Substitutions in a nanobody directed at dihydrolipoamide succinyltransferase

The target is the 2-oxoglutarate dehydrogenase E2 component (dihydrolipoamide succinyltransferase) from Alicyclobacillaceae, possibly a single domain of it.

Target sequence: MDVKLPQLGDTVQECLVTSWLKQIGDSVTEGDGLLEVTTDKVTIEVPAEHSGILKEQFVKVGDRVLTDQLIARIESLI

Starting nanobody, numbered sequentially along the chain: QVQLQESGGGLVQPGGSLRLSCAASGRTSNINFMSWFRQAPGKEREFVAVALWRDGKTFYADSVQGRFTVSRDDAKNTVYLQMNSLKPEDTAVYYCAIGIFSDSGGFDDYWGQGTQVTVSA

Here is the predicted structure of the unmutated complex.
Amino acid sequence: MDVKLPQLGDTVQECLVTSWLKQIGDSVTEGDGLLEVTTDKVTIEVPAEHSGILKEQFVKVGDRVLTDQLIARIESLI
Amino acid sequence: QVQLQESGGGLVQPGGSLRLSCAASGRTSNINFMSWFRQAPGKEREFVAVALWRDGKTFYADSVQGRFTVSRDDAKNTVYLQMNSLKPEDTAVYYCAIGIFSDSGGFDDYWGQGTQVTVSA
């Protein structure tokens, strides 16, 4: 399952990755925080929309990411 | 419109310490964050640390967590990178970068020229 950065606000097009909350190989449950990002005003946790194993991180702390940009891949166990 | 000047690089023994500075000048009223990156010979540039300007929070790459500390001087628009317990693997050119939030919902980026840090016996 490809994970893309969701729309975080009407005017937000780009944000800064500040932390990964899960690492490659970690088990992820739907609703878990995957990634922390910041905009000009707030820091936001991006939740997992699917359960599984985090297989890839396509962005790193310090990267700029756009709305709908591919950020991760989660492999379902089922 | 924004200019960055890194300083403080040099040669240091393993286990030693250095403090890097990055001073921003020009149109600096809207700085959102200042970051450090590094690039070792033959490697891609990697993130080291970032300081968020508004709330002062700091974030670090795993490889430097616990050894490096970012601090800032708001009055001078300057960020410092205190590097402790240096290892040969920390040898790199260290770059300062800033992000300024634009009205279009993104960031404008500005980069310094880099300062060399060499950790060698």

All structures and binding outcomes described here are computational predictions, and none has been measured.

With Arg54 to His in CDR2, the binder is predicted to bind far more strongly. The starting design cannot be placed reliably on the target, whereas this mutant settles with His54 against target Lys41 and hydrogen bonded to target Thr43. A compact, mostly neutral ring probably suits the neighbourhood of a lysine better than a long, positive arginine does. The mutant becomes the best design so far.

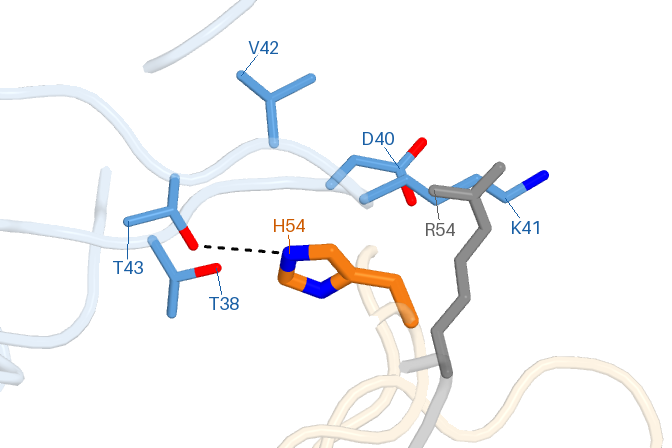
Arg54 to His beside target Asp40, Lys41 and Thr43, with the old side chain gray, the new one orange and target residues blue. These views use one predicted model apiece and draw its polar contacts as dashes; the text goes by what most predictions agree on, which may be fewer bonds.

When Gly105 to Glu is introduced into CDR3 of that design, predicted binding is greatly weakened. The backbone of Gly105 hydrogen bonds to the backbone of target Gln13 and Glu14, and with glutamate no dependable complex emerges. So close an approach may leave little room for a side chain, and the glycine is retained.

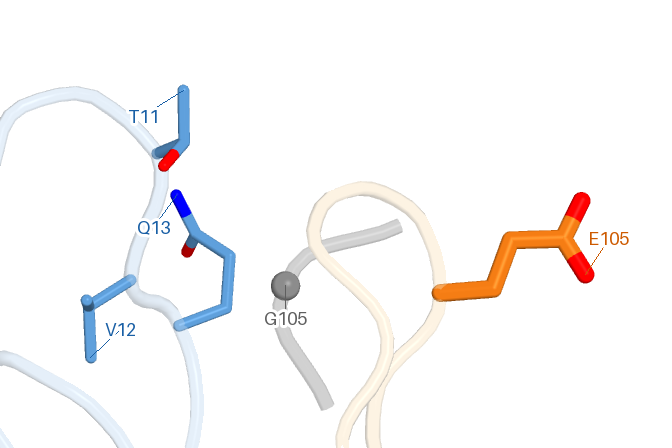
Gly105 to Glu, overlaid on the earlier pose, with target Thr11, Val12 and Gln13.

Bearing the Leu52 to Asp substitution in CDR2, the binder is expected to bind much less strongly. Leu52 rests on target Thr18 and Thr38, whose methyl groups offer a modest nonpolar surface. The mutant has no well-defined binding mode, plausibly because aspartate covers less of that surface and is costly to remove from water.

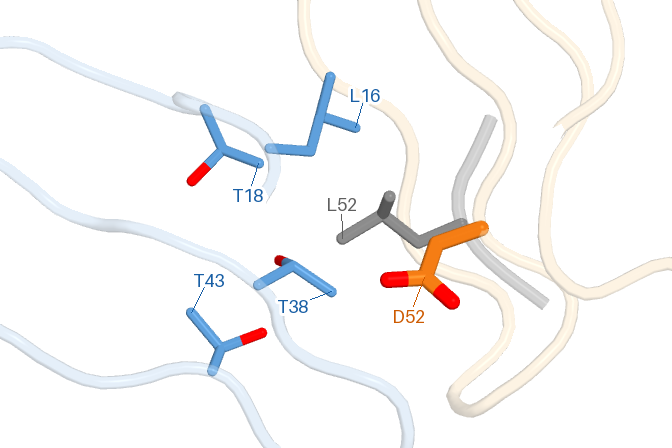
Leu52 to Asp, with target Leu16, Thr18, Thr38 and Thr43.

When Phe59 to Leu is introduced in CDR2, the modelled complex is weaker. Leucine keeps the contact with target Thr18 and also reaches target Val61, while binder Lys57 gains a salt bridge to target Glu36. These gains do not explain the decline, although a flat ring may simply fit the threonine better. Phe59 stays.

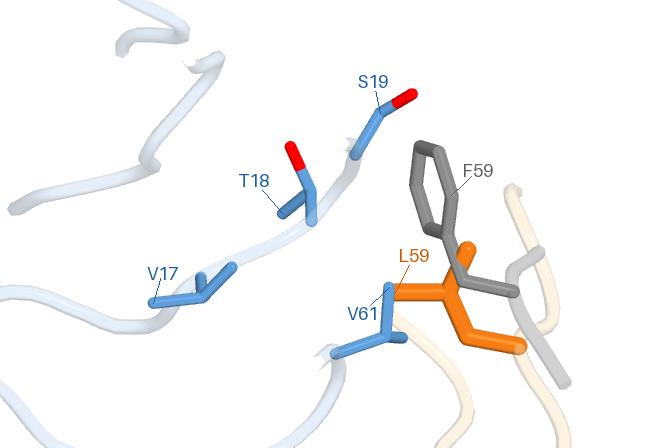
Phe59 to Leu, with target Thr18, Ser19 and Val61.

The predicted effect of Gly99 to Ser in CDR3 is an improvement in binding. Gly99 makes no lasting contact, but serine hydrogen bonds to target Arg64, and binder Val50 comes to lie against target Leu16. A small hydroxyl side chain seems able to engage the arginine without crowding its neighbours. Ser99 is carried forward with His54.

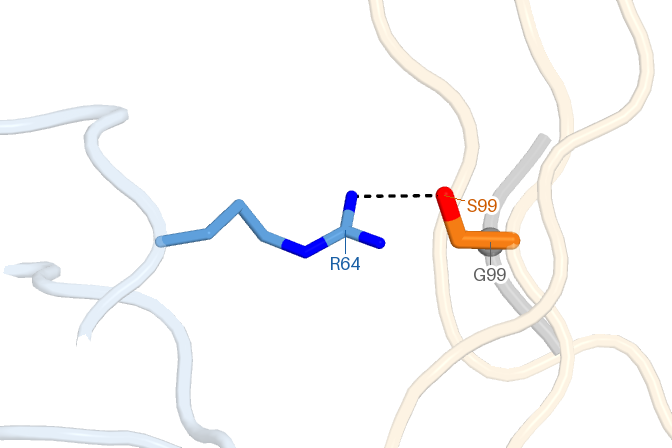
Gly99 to Ser, with target Arg64.

For Asp55 to Tyr in CDR2, the prediction is reduced binding. Asp55 only grazes target Thr43, while tyrosine hydrogen bonds to the backbone of target Lys41 and Val42. However, binder Asn32 loses its hydrogen bond to target Asp40, which suggests that accommodating the ring costs more nearby than it returns. The substitution is dropped.

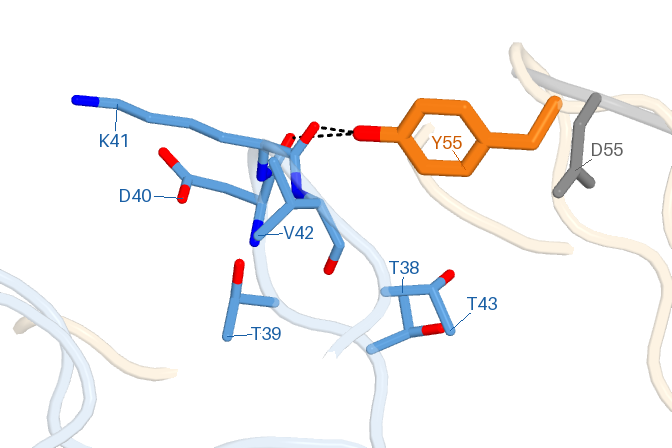
Asp55 to Tyr, with target Asp40, Lys41, Val42 and Thr43.

Changing Phe33 to Val in CDR1 yields a weaker predicted binder. The phenyl ring spans target Leu16 and Arg64, whereas valine reaches only Leu16, with which binder Val50 loses touch. Binder Leu52, Phe101 and Phe107 pick up contacts with target Thr18, Thr39 and Leu16, respectively, but these apparently cannot replace the larger side chain.

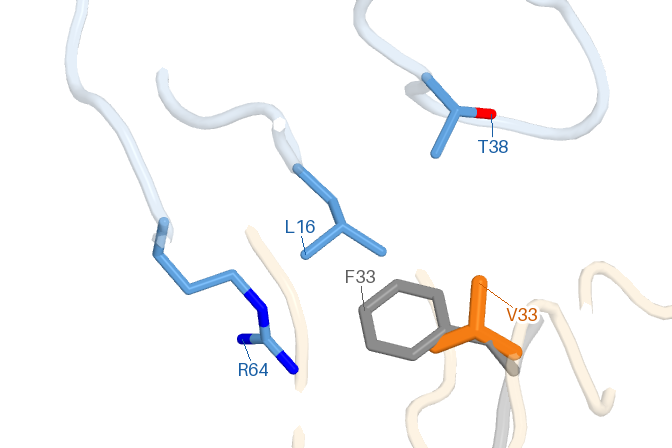
Phe33 to Val, with target Leu16, Thr38 and Arg64.

When Phe107 to Tyr is introduced into CDR3, computed binding is severely weakened. Phe107 lies against target Glu14, Cys15, Thr39 and Arg64 and makes a backbone hydrogen bond with Glu14. Adding just a hydroxyl leaves the binder without a reliable placement, perhaps because the tip of the ring has no space for a polar group.

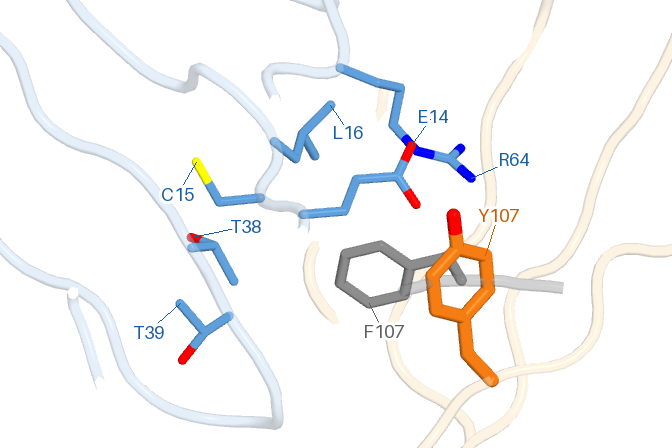
Phe107 to Tyr, overlaid on the earlier pose, with target Glu14, Cys15, Thr39 and Arg64.

Bearing Gly105 to Asn, the binder is predicted to hold the target much less strongly. The glycine's main-chain hydrogen bonds to target Gln13 and Glu14 give way to glancing contact, and binder Phe107 parts from target Thr39. Since asparagine is neutral, the difficulty here is more likely size or backbone geometry than charge alone.

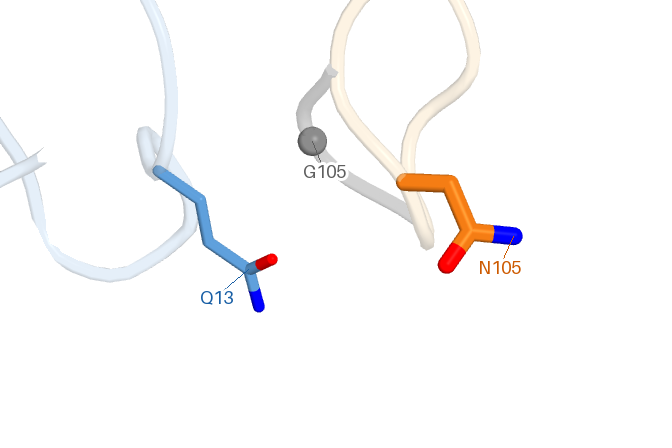
Gly105 to Asn beside target Gln13, with the earlier binder overlaid on the new pose.

When Ser99 to Asp is introduced, the predicted complex is far weaker. Serine hydrogen bonds to target Arg64, and aspartate might seem to offer a salt bridge in its place, yet the mutant finds no convincing position on the target. The carboxylate may be poorly oriented, or repelled by acidic residues around the arginine.

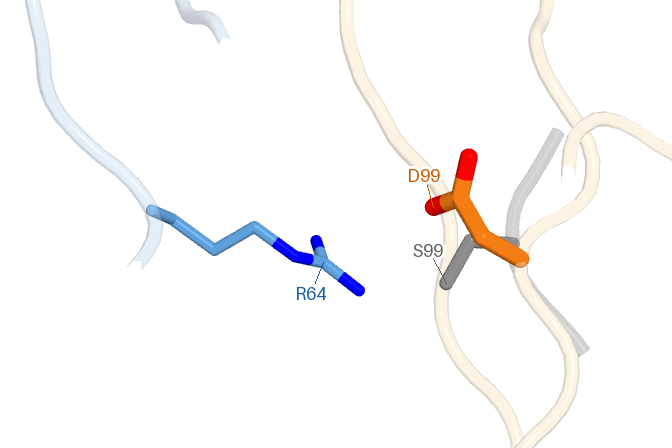
Ser99 to Asp, with target Arg64.

The computed effect of Phe101 to Asn in CDR3, judged against the best design so far, is a reduction in binding. Phe101 covers target Val12 and Asp40, while asparagine keeps only Asp40. Binder Asn32 also trades its hydrogen bond to target Asp40 for one to the backbone of target Thr39. Loss of the hydrophobic contact with valine is a likely cause.

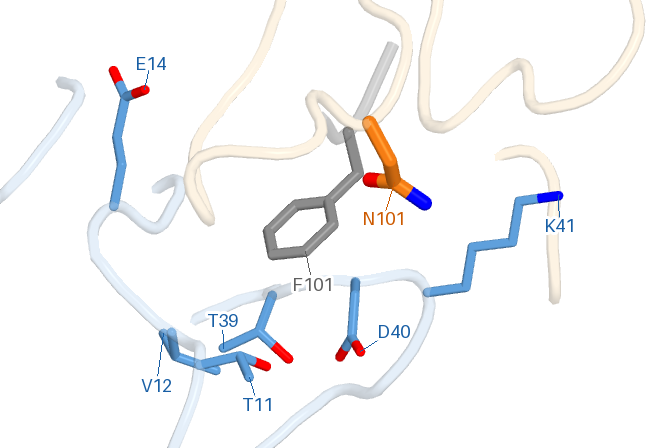
Phe101 to Asn, with target Val12, Thr39 and Asp40.

For Ser99 to Arg, the prediction is sharply reduced binding. Where serine supplies a hydrogen bond to target Arg64, arginine gives no trustworthy model of the complex. Bulk and like charge could both contribute, and together with the aspartate result this points to a site suited to a small, neutral, polar residue. Ser99 remains.

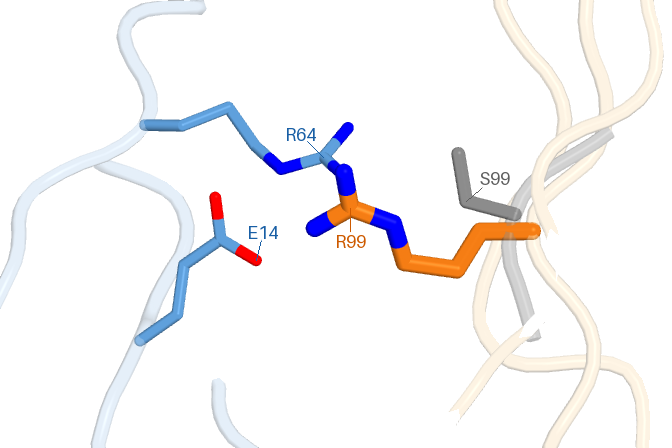
Ser99 to Arg, overlaid on the earlier pose, with target Glu14 and Arg64.

With Trp53 to Gln in CDR2, the design ends up a stronger predicted binder. Neither residue touches the target consistently, so the benefit is presumably indirect. Binder Asn32 now leans on target Asp40 and shifts its hydrogen bond to that residue's backbone, and binder Phe33 reaches target Thr38, although binder Phe107 loses target Cys15 and Thr39. Gln53 joins the best design so far.

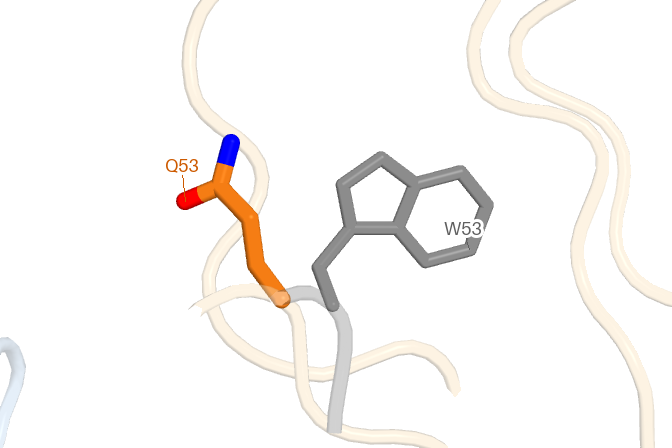
Trp53 to Gln, with no target residue near enough to be drawn.

When Phe107 to Trp is introduced into this design, modelled binding is greatly weakened. Phenylalanine here contacts target Glu14, Asp40 and Arg64. Tryptophan exchanges Asp40 for target Cys15 and Leu16, and the backbone hydrogen bond moves from Glu14 to Arg64. Despite some new packing elsewhere, binder Asn32 loses its hold on target Asp40 and binder His54 its hydrogen bond to target Thr43, as if the larger ring displaced the neighbouring loops.

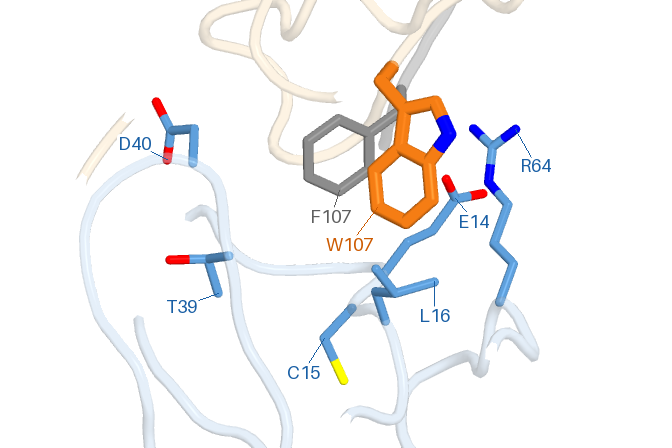
Phe107 to Trp, with target Glu14, Cys15, Leu16 and Arg64.

Bearing Phe107 to Lys, the binder is expected to bind far less strongly. Although the ring it replaces touches the acidic target residues Glu14 and Asp40, the lysine mutant adopts no clear bound arrangement. A flexible cation lacks the flat packing surface and may be repelled by target Arg64. Phenylalanine is kept, apparently matching this site in both size and polarity.

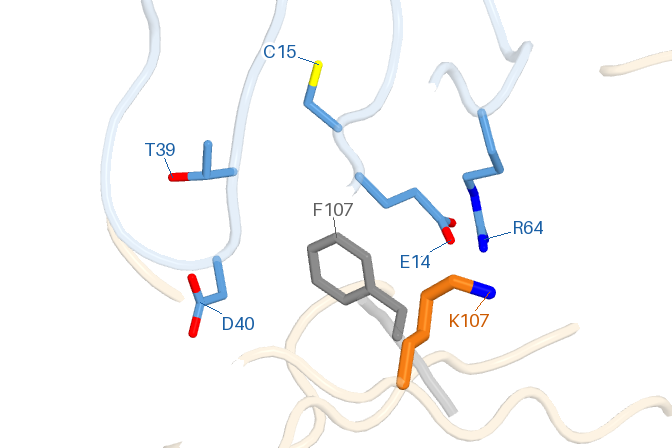
Phe107 to Lys, with target Glu14, Asp40 and Arg64.

When Leu52 to Glu is introduced, the computed complex is much weaker. Glutamate replaces leucine's packing against target Thr38 with a hydrogen bond, and binder Asn32 no longer rests on target Asp40. As with aspartate, the probable penalty is partial burial of a charge, which the new bond does not repay.

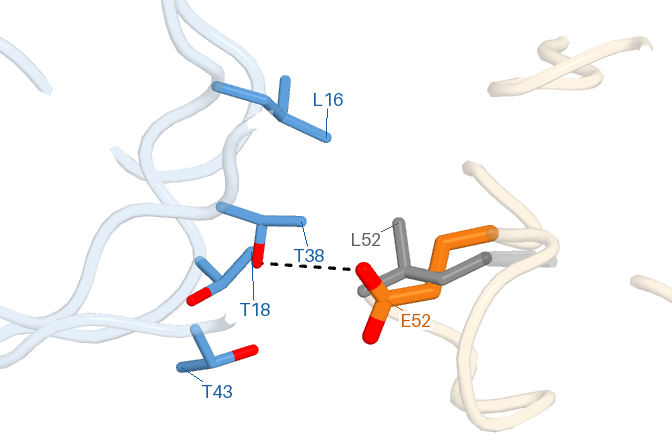
Leu52 to Glu, with target Leu16, Thr18, Thr38 and Thr43.

The effect of Gly105 to Gln on predicted binding is a reduction. Glutamine merely brushes target Glu14, and the backbone pairing with target Gln13 and Glu14 disappears. The loss is milder than those seen earlier with glutamate and asparagine, but all support the inference that this pairing depends on glycine's small size or conformational freedom.

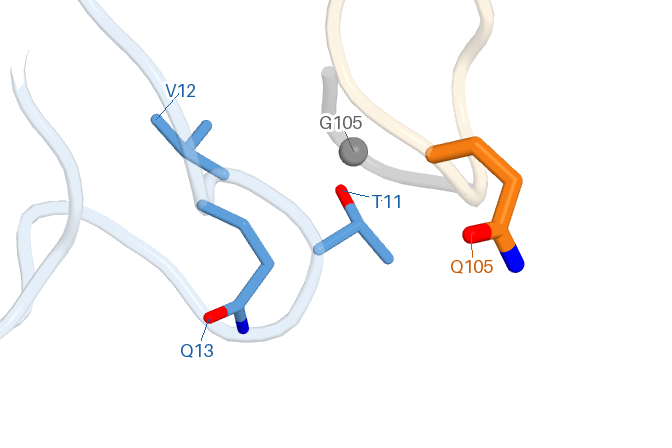
Gly105 to Gln, with target Thr11, Val12 and Gln13.

For Phe59 to Trp, the prediction is a large loss of binding. Both rings sit on target Thr18, but in the mutant binder His54 loses its hydrogen bond to target Thr43. The indole may shift CDR2, though the contacts only partly account for so large an effect. With leucine also unfavourable, phenylalanine appears the closest fit of the residues tried.

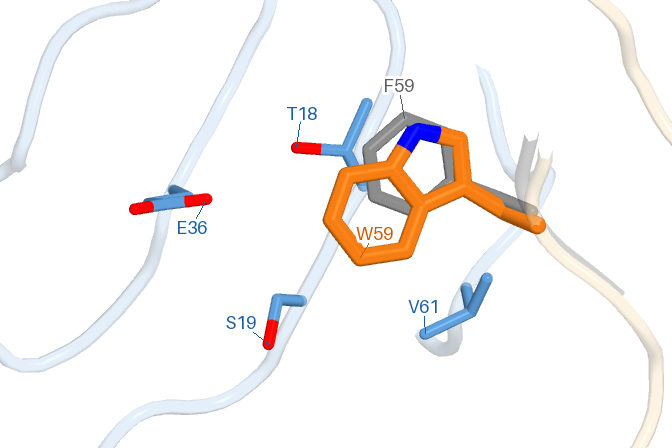
Phe59 to Trp, with target Thr18, Ser19, Glu36 and Val61.

Changing Gly106 to Tyr in CDR3 yields a stronger predicted binder. Glycine scarcely reaches target Glu14, whereas tyrosine lies across target Gln13, Glu14 and Leu66. Binder Phe33 gains target Thr39 and Asp40, and the hydrogen bond from binder Asn32 returns to the Asp40 side chain. The newly covered surface probably helps outweigh the packing that binder Leu52 and His54 lose with target Thr38 and Val42, respectively. Tyr106 is kept.

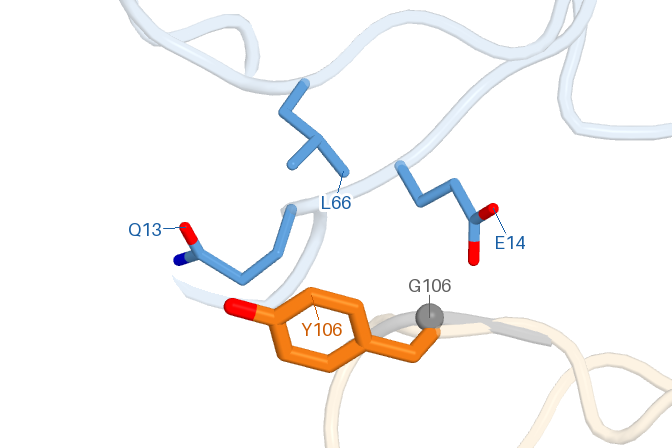
Gly106 to Tyr, with target Gln13, Glu14 and Leu66.

The best design overall combines Trp53 to Gln, Arg54 to His, Gly99 to Ser and Gly106 to Tyr. Its interface is modelled with confidence, and it is predicted to bind far better than the starting nanobody.

Final sequence: QVQLQESGGGLVQPGGSLRLSCAASGRTSNINFMSWFRQAPGKEREFVAVALQHDGKTFYADSVQGRFTVSRDDAKNTVYLQMNSLKPEDTAVYYCAISIFSDSGYFDDYWGQGTQVTVSA

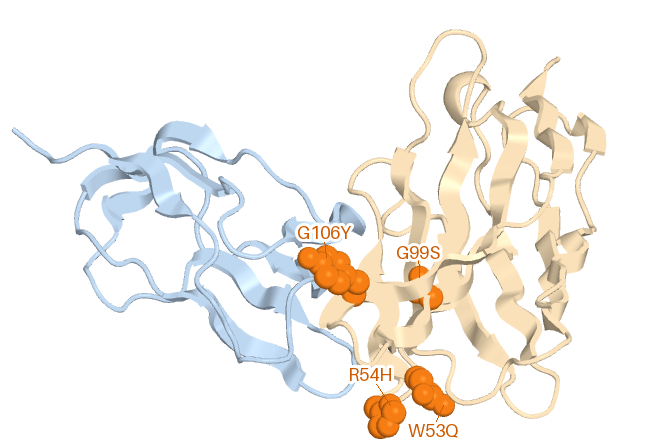
The final complex, with the target pale blue, the binder pale orange and side chains that differ from the start as orange spheres.

The predictions favour a binder whose CDR3 fits closely around target Gln13, Glu14 and Arg64. On the binder, this means glycine at 105 for backbone pairing, a broad side chain such as tyrosine at 106, phenylalanine at 107 and a small hydroxyl at 99. Binder Phe101 covers target Val12 and Thr39. Binder Asp109 forms a salt bridge with target Arg64 while lying near the like charge of target Glu14, but its contribution is untested.

Elsewhere the models favour phenylalanine at binder position 33, over target Leu16 and Arg64, and at 59, over target Thr18. The target's Asp40 and Lys41 loop is met by the binder's polar Asn32 and His54 and by the backbone of Gln53. Leucine is preferred to an acid at binder position 52, even though its direct contact is absent from the final model. Binder Phe47, against target Val61 and Gly62, and binder Val50, against target Leu16, add packing that no substitution probes.

The predictions disfavour replacing binder Gly105, placing acids at 52 or either charge at 99, putting arginine at 54 or tyrosine at 55, and altering the size or polarity of the phenylalanines tested. Across these mutants, a new hydrogen bond or an apparently complementary charge is not enough to improve predicted binding when the surrounding fit is disturbed.